# Mutational analysis of a minibinder against a polyketide cyclase

The target is a polyketide cyclase from Actinomycetota, possibly a single domain of the protein.

Target sequence: MRFCVSRQVAASAEDVWDLLTDTAQWPAWGPSITGVEPAAARRLAPGSRGTVRTVLGVKLPYTVTVFKPGRFWAWSVAGVPATGHRVIPLGNGCRVTFTVPWWAPAYLPVCALALRRIERLAAR

Starting binder: NIKEKTLKKNIVLANLLLSLLLYDNAFPGDDDDGNIVIYIEDDDDDDDEAWAWDDEDMPLEEFIKAQIIFLIFVAGVVKEIIERRRRRQ

The two are predicted to dock like this:
């Protein structure tokens, strides 16, 4: 069981997928992220690792634990299962969904804000 | 352990209350949040998106660690809400 926060976006699934998987773009749509240091390529792939810097100045290691190209990826942060990120094509855009563990509902507003930002970025 | 289960339940309830408070403050007034849908999804429909562990098996130590990690990320939104309020005043 997991919470899902979802938004329809008037941009292609490919454009949103590019925003979600480009670690250089994470601070632009992730409200809690101020920097990202990928261990290898800046674009996500199966098993990608790196470090995120948070607004509190705390650096946390991450690992991409699920990667389905063009569709979904999930990660763990400091060994903790974190969020999932899904994109589903629609006729005139896409539906973007963030998934959150049921035991962490306080993160739902963070996901809602992130989806708002993704919609704005993708509209450019 | 009943004490352990009660603590986890109380933490999740506090999380839920915090979620409602933060959501109301993150999307105040005329914000365009009508397109956000929040729902619950069962994990057994798609193996691709399954979580790493069963929530019944999560040890208290791992549960507390997980709560701390998520709270660090939540603090970023709290900071954003506070900054928005200062700019509007």
């Amino acid at each position: 069981m997991r919470f899902c926060v979802s938004r329809q976006v008037a941009a292609s699934a490919e454009d949103v997928w590019d925003l979600l998987t480009d670690t250089a773009q994470w601070p632009a749509w992730g409200p809690s992220i101020t920097g990202v240091e990928p261990a290898a390529a800046r674009r996500l792939a199966p098993g990608s690792r790196g470090t995120v810097r948070t607004v509190l100045g705390v650096k946390l290691p991450y690992t991409v634990t699920v990667f389905k190209p063009g569709r979904f990826w999930a990660w763990s942060v400091a060994g903790v299962p974190a969020t999932g990120h899904r994109v589903i094509p629609l006729g005139n855009g896409c539906r973007v969904t963030f998934t959150v563990p049921w035991w962490a509902p306080a993160y739902l507003p963070v996901c809602a804000l992130a989806l708002r930002r993704i919609e704005r970025l993708a509209a450019r | 352990n009943i004490k352990e289960k009660t603590l986890k339940k109380n933490i999740v309830l506090a999380n839920l209350l915090l979620s409602l408070l933060l959501y109301d403050n993150a999307f105040p007034g005329d914000d365009d949040d009508g397109n956000i849908v929040i729902y619950i999804e069962d994990d057994d429909d798609d193996d691709d998106e399954a979580w790493a562990w069963d929530d019944e098996d999560m040890p208290l130590e791992e549960f507390i660690k997980a709560q701390i990690i998520f709270l660090i990320f939540v603090a970023g939104v709290v900071k954003e809400i506070i900054e928005r309020r200062r700019r509007r005043q």

All structures here are modelled, and every gain, loss or lack of change in binding is calculated rather than measured.

## 1. Mutant E41I

E41I leaves predicted binding about the same as in the starting design, which remains the current lead. On the binder's strand, E41 forms salt bridges with target R2 and R86. Isoleucine gives these up, but keeps the backbone hydrogen bond to R2 and lies against R2 and C4. Strand pairing may matter more here than charge.

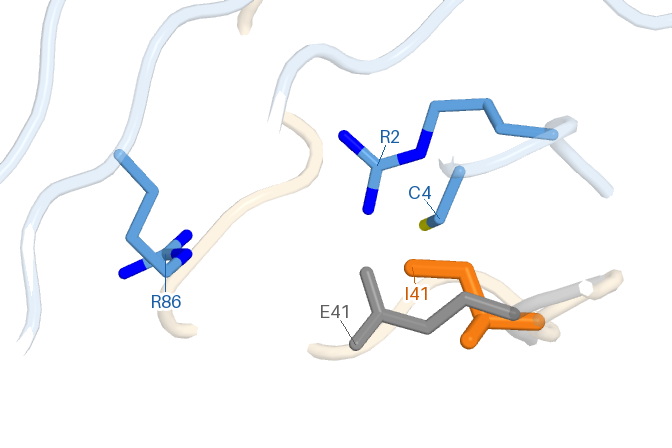
E41I beside target R2, C4 and R86, with the old side chain in gray, the new one in orange and target residues in blue. Dashes in these pictures mark polar contacts in a single prediction; the discussion ignores those that don't recur across predictions.

## 2. Mutant W51E

W51E is neither a better nor a poorer predicted binder and is set aside. The loop tryptophan covers target R2, P81 to T83 and T99 to P101, whereas glutamate only grazes R2. The contacts do not explain why losing so much surface costs so little.

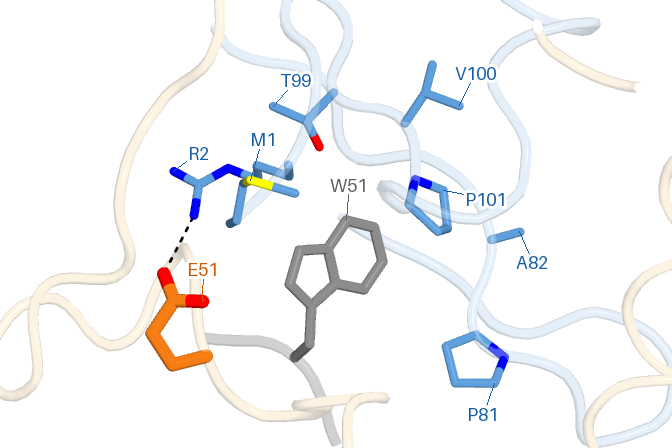
W51E with target M1, R2, P81, A82, T99, V100 and P101.

## 3. Mutant F73I

With F73I, predicted binding is weaker, so phenylalanine stays. From the binder's second helix, F73 contacts target S32, T54, L60, V77 and Y107, and its backbone hydrogen-bonds to S32. Isoleucine retains only Y107. The shorter, branched side chain probably cannot fill this largely nonpolar site as the ring does.

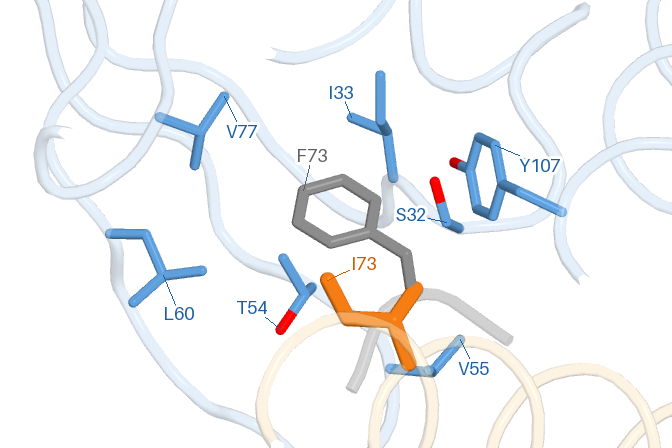
F73I with target S32, I33, T54, V55, L60, V77 and Y107.

## 4. Mutant N15S/F27P

N15S/F27P is a poorer predicted binder and is dropped. In the binder's first helix, N15 rests against target A104 to A106 and hydrogen-bonds to the A106 backbone; serine touches only P105. In the following loop, F27 covers target A112 and L113, while proline merely brushes R116. Either loss could be responsible.

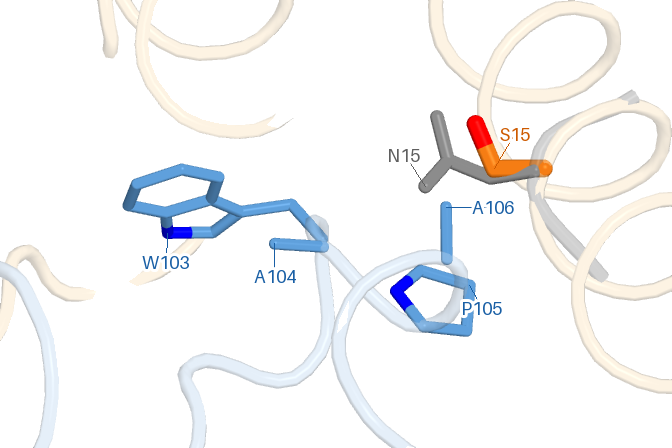
N15S with target W103, A104, P105 and A106.

## 5. Mutant A26L/N35K

A26L/N35K is a better predicted binder and becomes the current lead. A26, in the first helix, has no lasting target contact, but leucine reaches P109 and L113 on a target helix. In the binder's loop, N35 lies against target R7, whereas lysine only skims S6 to Q8. The added nonpolar contact is the likelier cause, although the mutations are not tested separately.

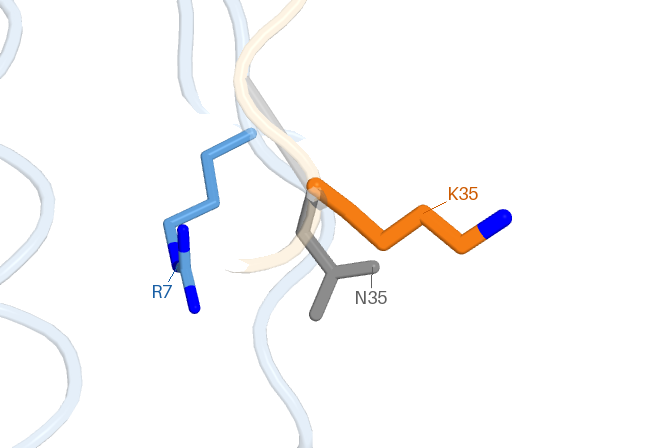
N35K beside target R7.

## 6. Mutant Q67E

Predicted binding is essentially unchanged by Q67E, and the current lead stands. Q67, in the second helix, hydrogen-bonds to the backbone of target W103. Glutamate lacks the amide donor and loses that bond but still touches W103, suggesting that the bond is dispensable.

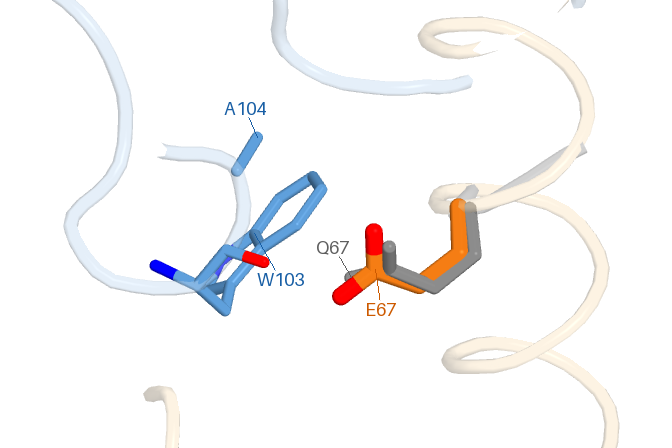
Q67E with target W103 and A104.

## 7. Mutant L22K

L22K is a far poorer predicted binder and is discarded. L22, in the first helix, sits against target P109, while lysine makes no sustained contact. The helix also appears to shift: binder V12 leaves target W103 and P105, which binder L7 now meets. A charged side chain plausibly disrupts the nonpolar face that seats this helix.

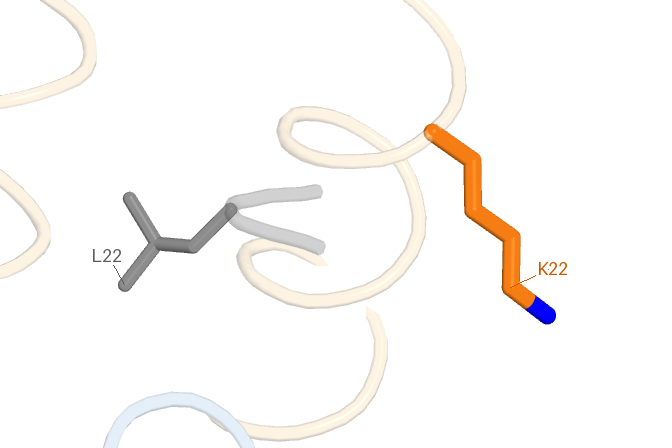
L22K, with the old binder laid onto the new pose and no target residue close enough to be drawn.

## 8. Mutant L26A/E80D

For L26A/E80D, predicted binding is weaker, and neither mutation is kept. Alanine gives up the leucine's contacts with target P109 and L113. In the second helix, E80 touches target L113 and forms a salt bridge with R117; aspartate, one carbon shorter, holds neither. Both positions may depend on reach, but their contributions cannot be separated.

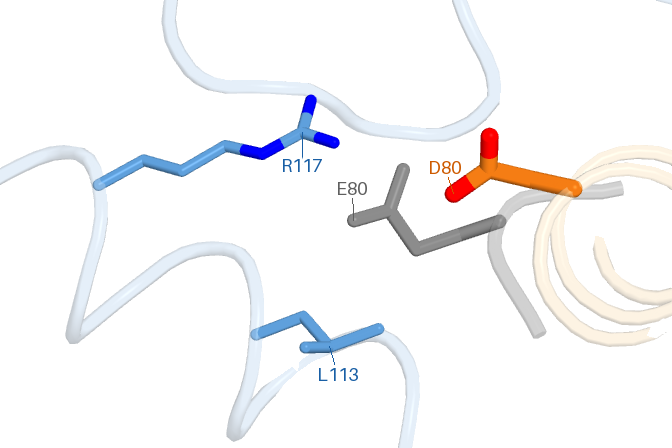
E80D with target L113 and R117.

## 9. Mutant N15F

N15F is a comparable predicted binder and does not replace the current lead. Phenylalanine touches target A106 but loses the asparagine's hydrogen bond to it, along with the contacts to A104 and P105. That bond therefore seems unnecessary, and the position tolerates bulk.

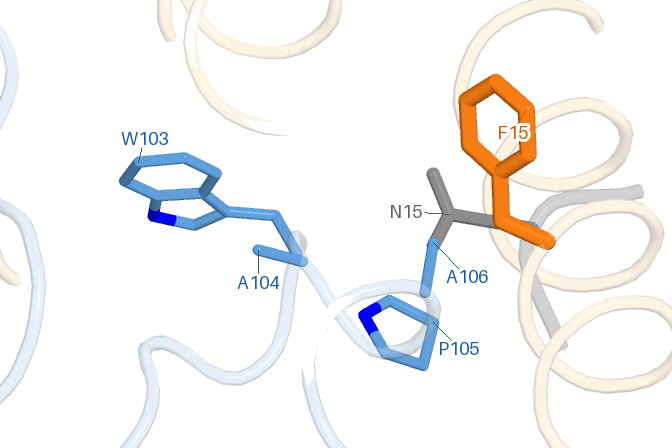
N15F with target W103, A104, P105 and A106.

## 10. Mutant W51E

On the current lead, W51E again makes little difference to predicted binding, and tryptophan stays. Here W51 spans target R2, F72, A74, P81 to G84 and T99, while glutamate has no persistent partner. New contacts, from binder D47 to target R2 and binder W53 to target P101, may compensate.

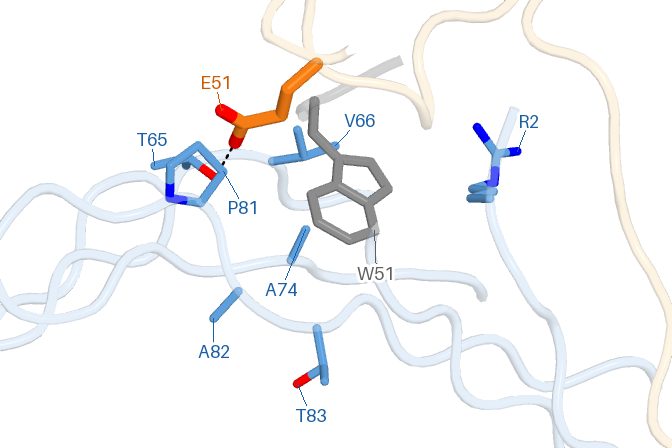
W51E with target R2, T65, V66, A74, P81, A82 and T83.

## 11. Mutant N15S/K35N

N15S/K35N leaves predicted binding about level and is not adopted. Serine touches target P105 and A106 without the hydrogen bond, and asparagine at position 35 skims target S6 to Q8 just as lysine does. This points toward F27P as the liability in mutant 4 and A26L as the benefit in mutant 5, though neither is isolated.

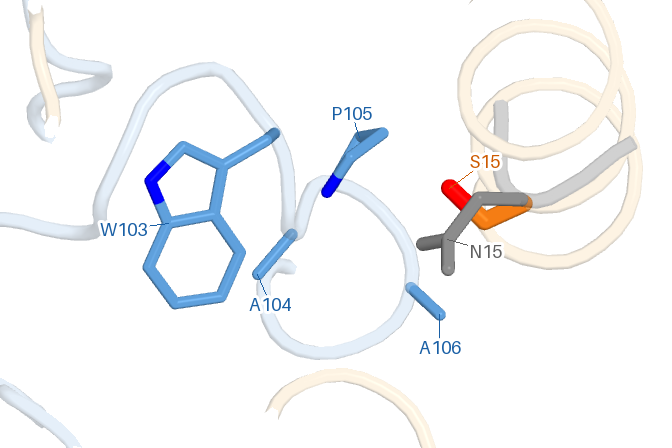
N15S beside target W103, A104, P105 and A106.

## 12. Mutant V77A

With V77A, predicted binding is stronger, and this mutant becomes the current lead. Binder V77, in the second helix, contacts target V110, which alanine scarcely reaches. Binder L26 also loses target L113, and binder Y23 loses A112. The contacts do not account for the gain; relief of crowding or alanine's greater helix propensity might.

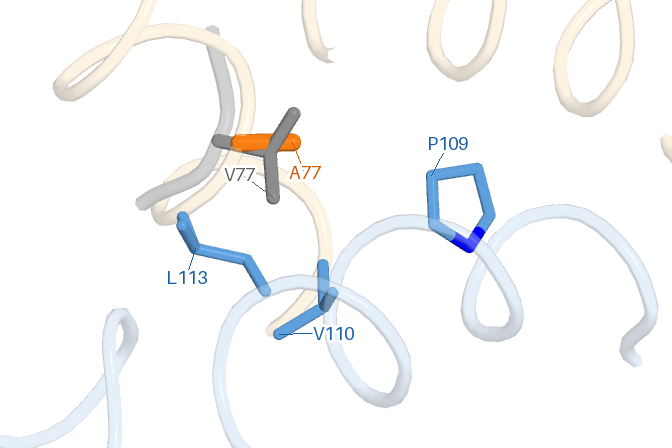
V77A with target P109, V110 and L113.

## 13. Mutant V12F/Y23E

V12F/Y23E, in the first helix, is a poorer predicted binder and is not retained. Phenylalanine keeps the valine's contacts with target W102 and W103 and adds P105. Glutamate, however, all but loses the tyrosine's contact with target P109. Binder L26 also leaves P109, and binder F27 moves from target A112 and R116 to P109 and V110. Charge near this nonpolar patch may be unfavorable, but bulk at position 12 could also contribute.

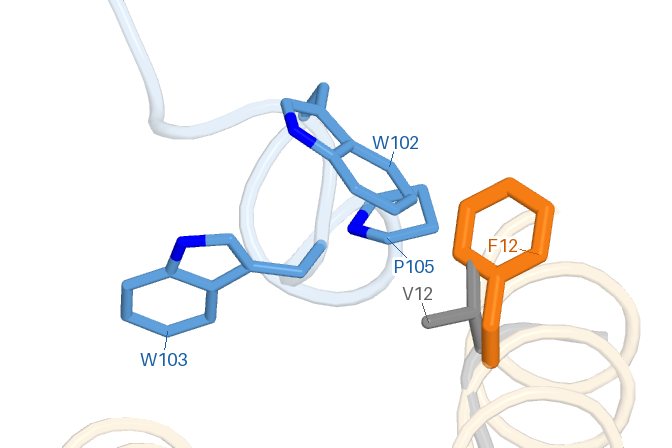
V12F with target W102, W103 and P105.

## 14. Mutant Y23F/V37E

Predicted binding holds steady with Y23F/V37E, so the current lead is unchanged. Phenylalanine extends the tyrosine's contact with target P109 to L108 and A112. On the binder's strand, glutamate keeps the valine's backbone hydrogen bond to target S6 and adds a salt bridge with R95. Together, these additions bring no evident benefit.

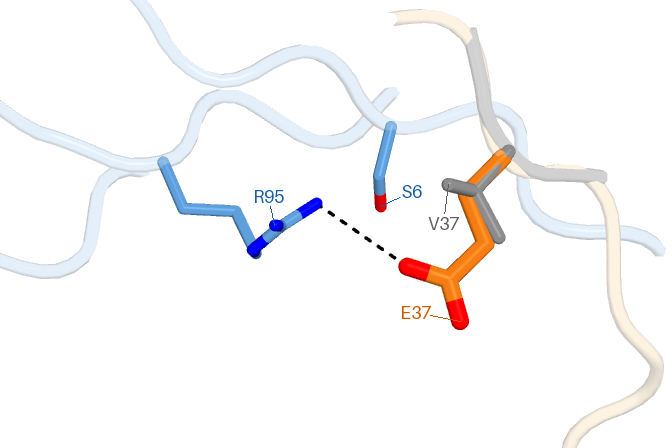
V37E with target S6 and R95.

## 15. Mutant S19A/V37E

S19A/V37E is a similar predicted binder to the current lead and is passed over. In the first helix, S19 hydrogen-bonds to the backbone of target P105; alanine lacks the hydroxyl and touches P109 instead. E37 again pairs with target R95. Either both mutations matter little or their effects cancel.

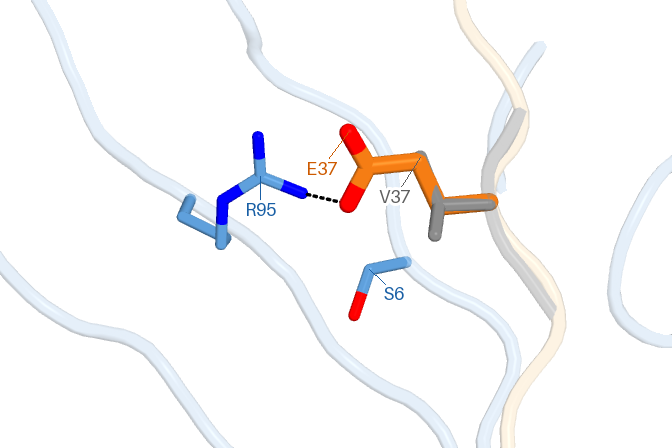
V37E beside target S6 and R95.

## 16. Mutant E41I

Repeated on the current lead, E41I has no clear effect on predicted binding and is not carried forward. The salt bridge to target R86 disappears, while the backbone bond to R2 persists and isoleucine lies against R2 and C4. Again, the charge appears replaceable.

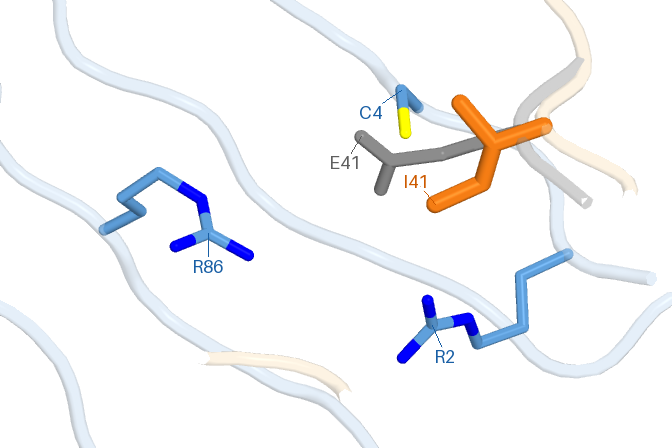
E41I beside target R2, C4 and R86.

## What the predictions favor

The best design is mutant 12, which carries A26L/N35K/V77A. It is a far better predicted binder than the starting design, and its interface is modelled with confidence.

Final binder: NIKEKTLKKNIVLANLLLSLLLYDNLFPGDDDDGKIVIYIEDDDDDDDEAWAWDDEDMPLEEFIKAQIIFLIFVAGAVKEIIERRRRRQ

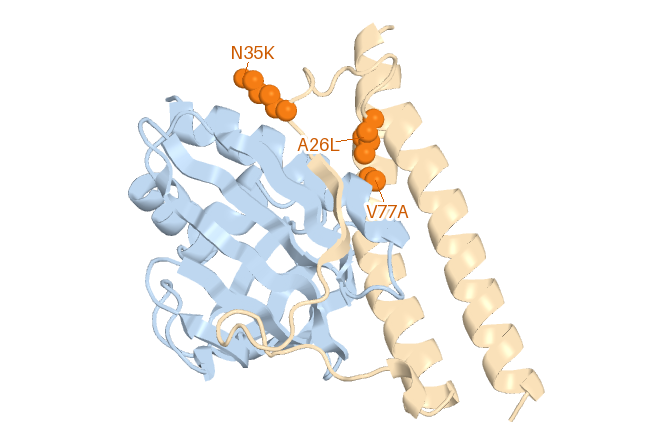
The whole final complex, with the target in pale blue, the binder in pale orange and side chains that differ from the start as orange spheres.

The predictions favor nonpolar side chains facing the target helix around P109 to L113. Binder L22 has the clearest support, while the roles of L26, F27 and an aromatic residue at 23 are inferred from paired mutations. On the binder's second helix, they favor phenylalanine at 73 for the site lined by target T54, L60, V77 and Y107, a small alanine at 77, and possibly a glutamate at 80 to reach target R117.

Binder residues 37 to 41 pair with the target strand from R2 to S6 through the backbone, and positions 37 and 41 accept either nonpolar or acidic side chains. Binder N15, W51 and Q67 also tolerate the replacements tried, despite their contacts. The changes to avoid are lysine at 22 and isoleucine at 73 and, less certainly, charge at 23, proline at 27 and shorter side chains at 26 and 80.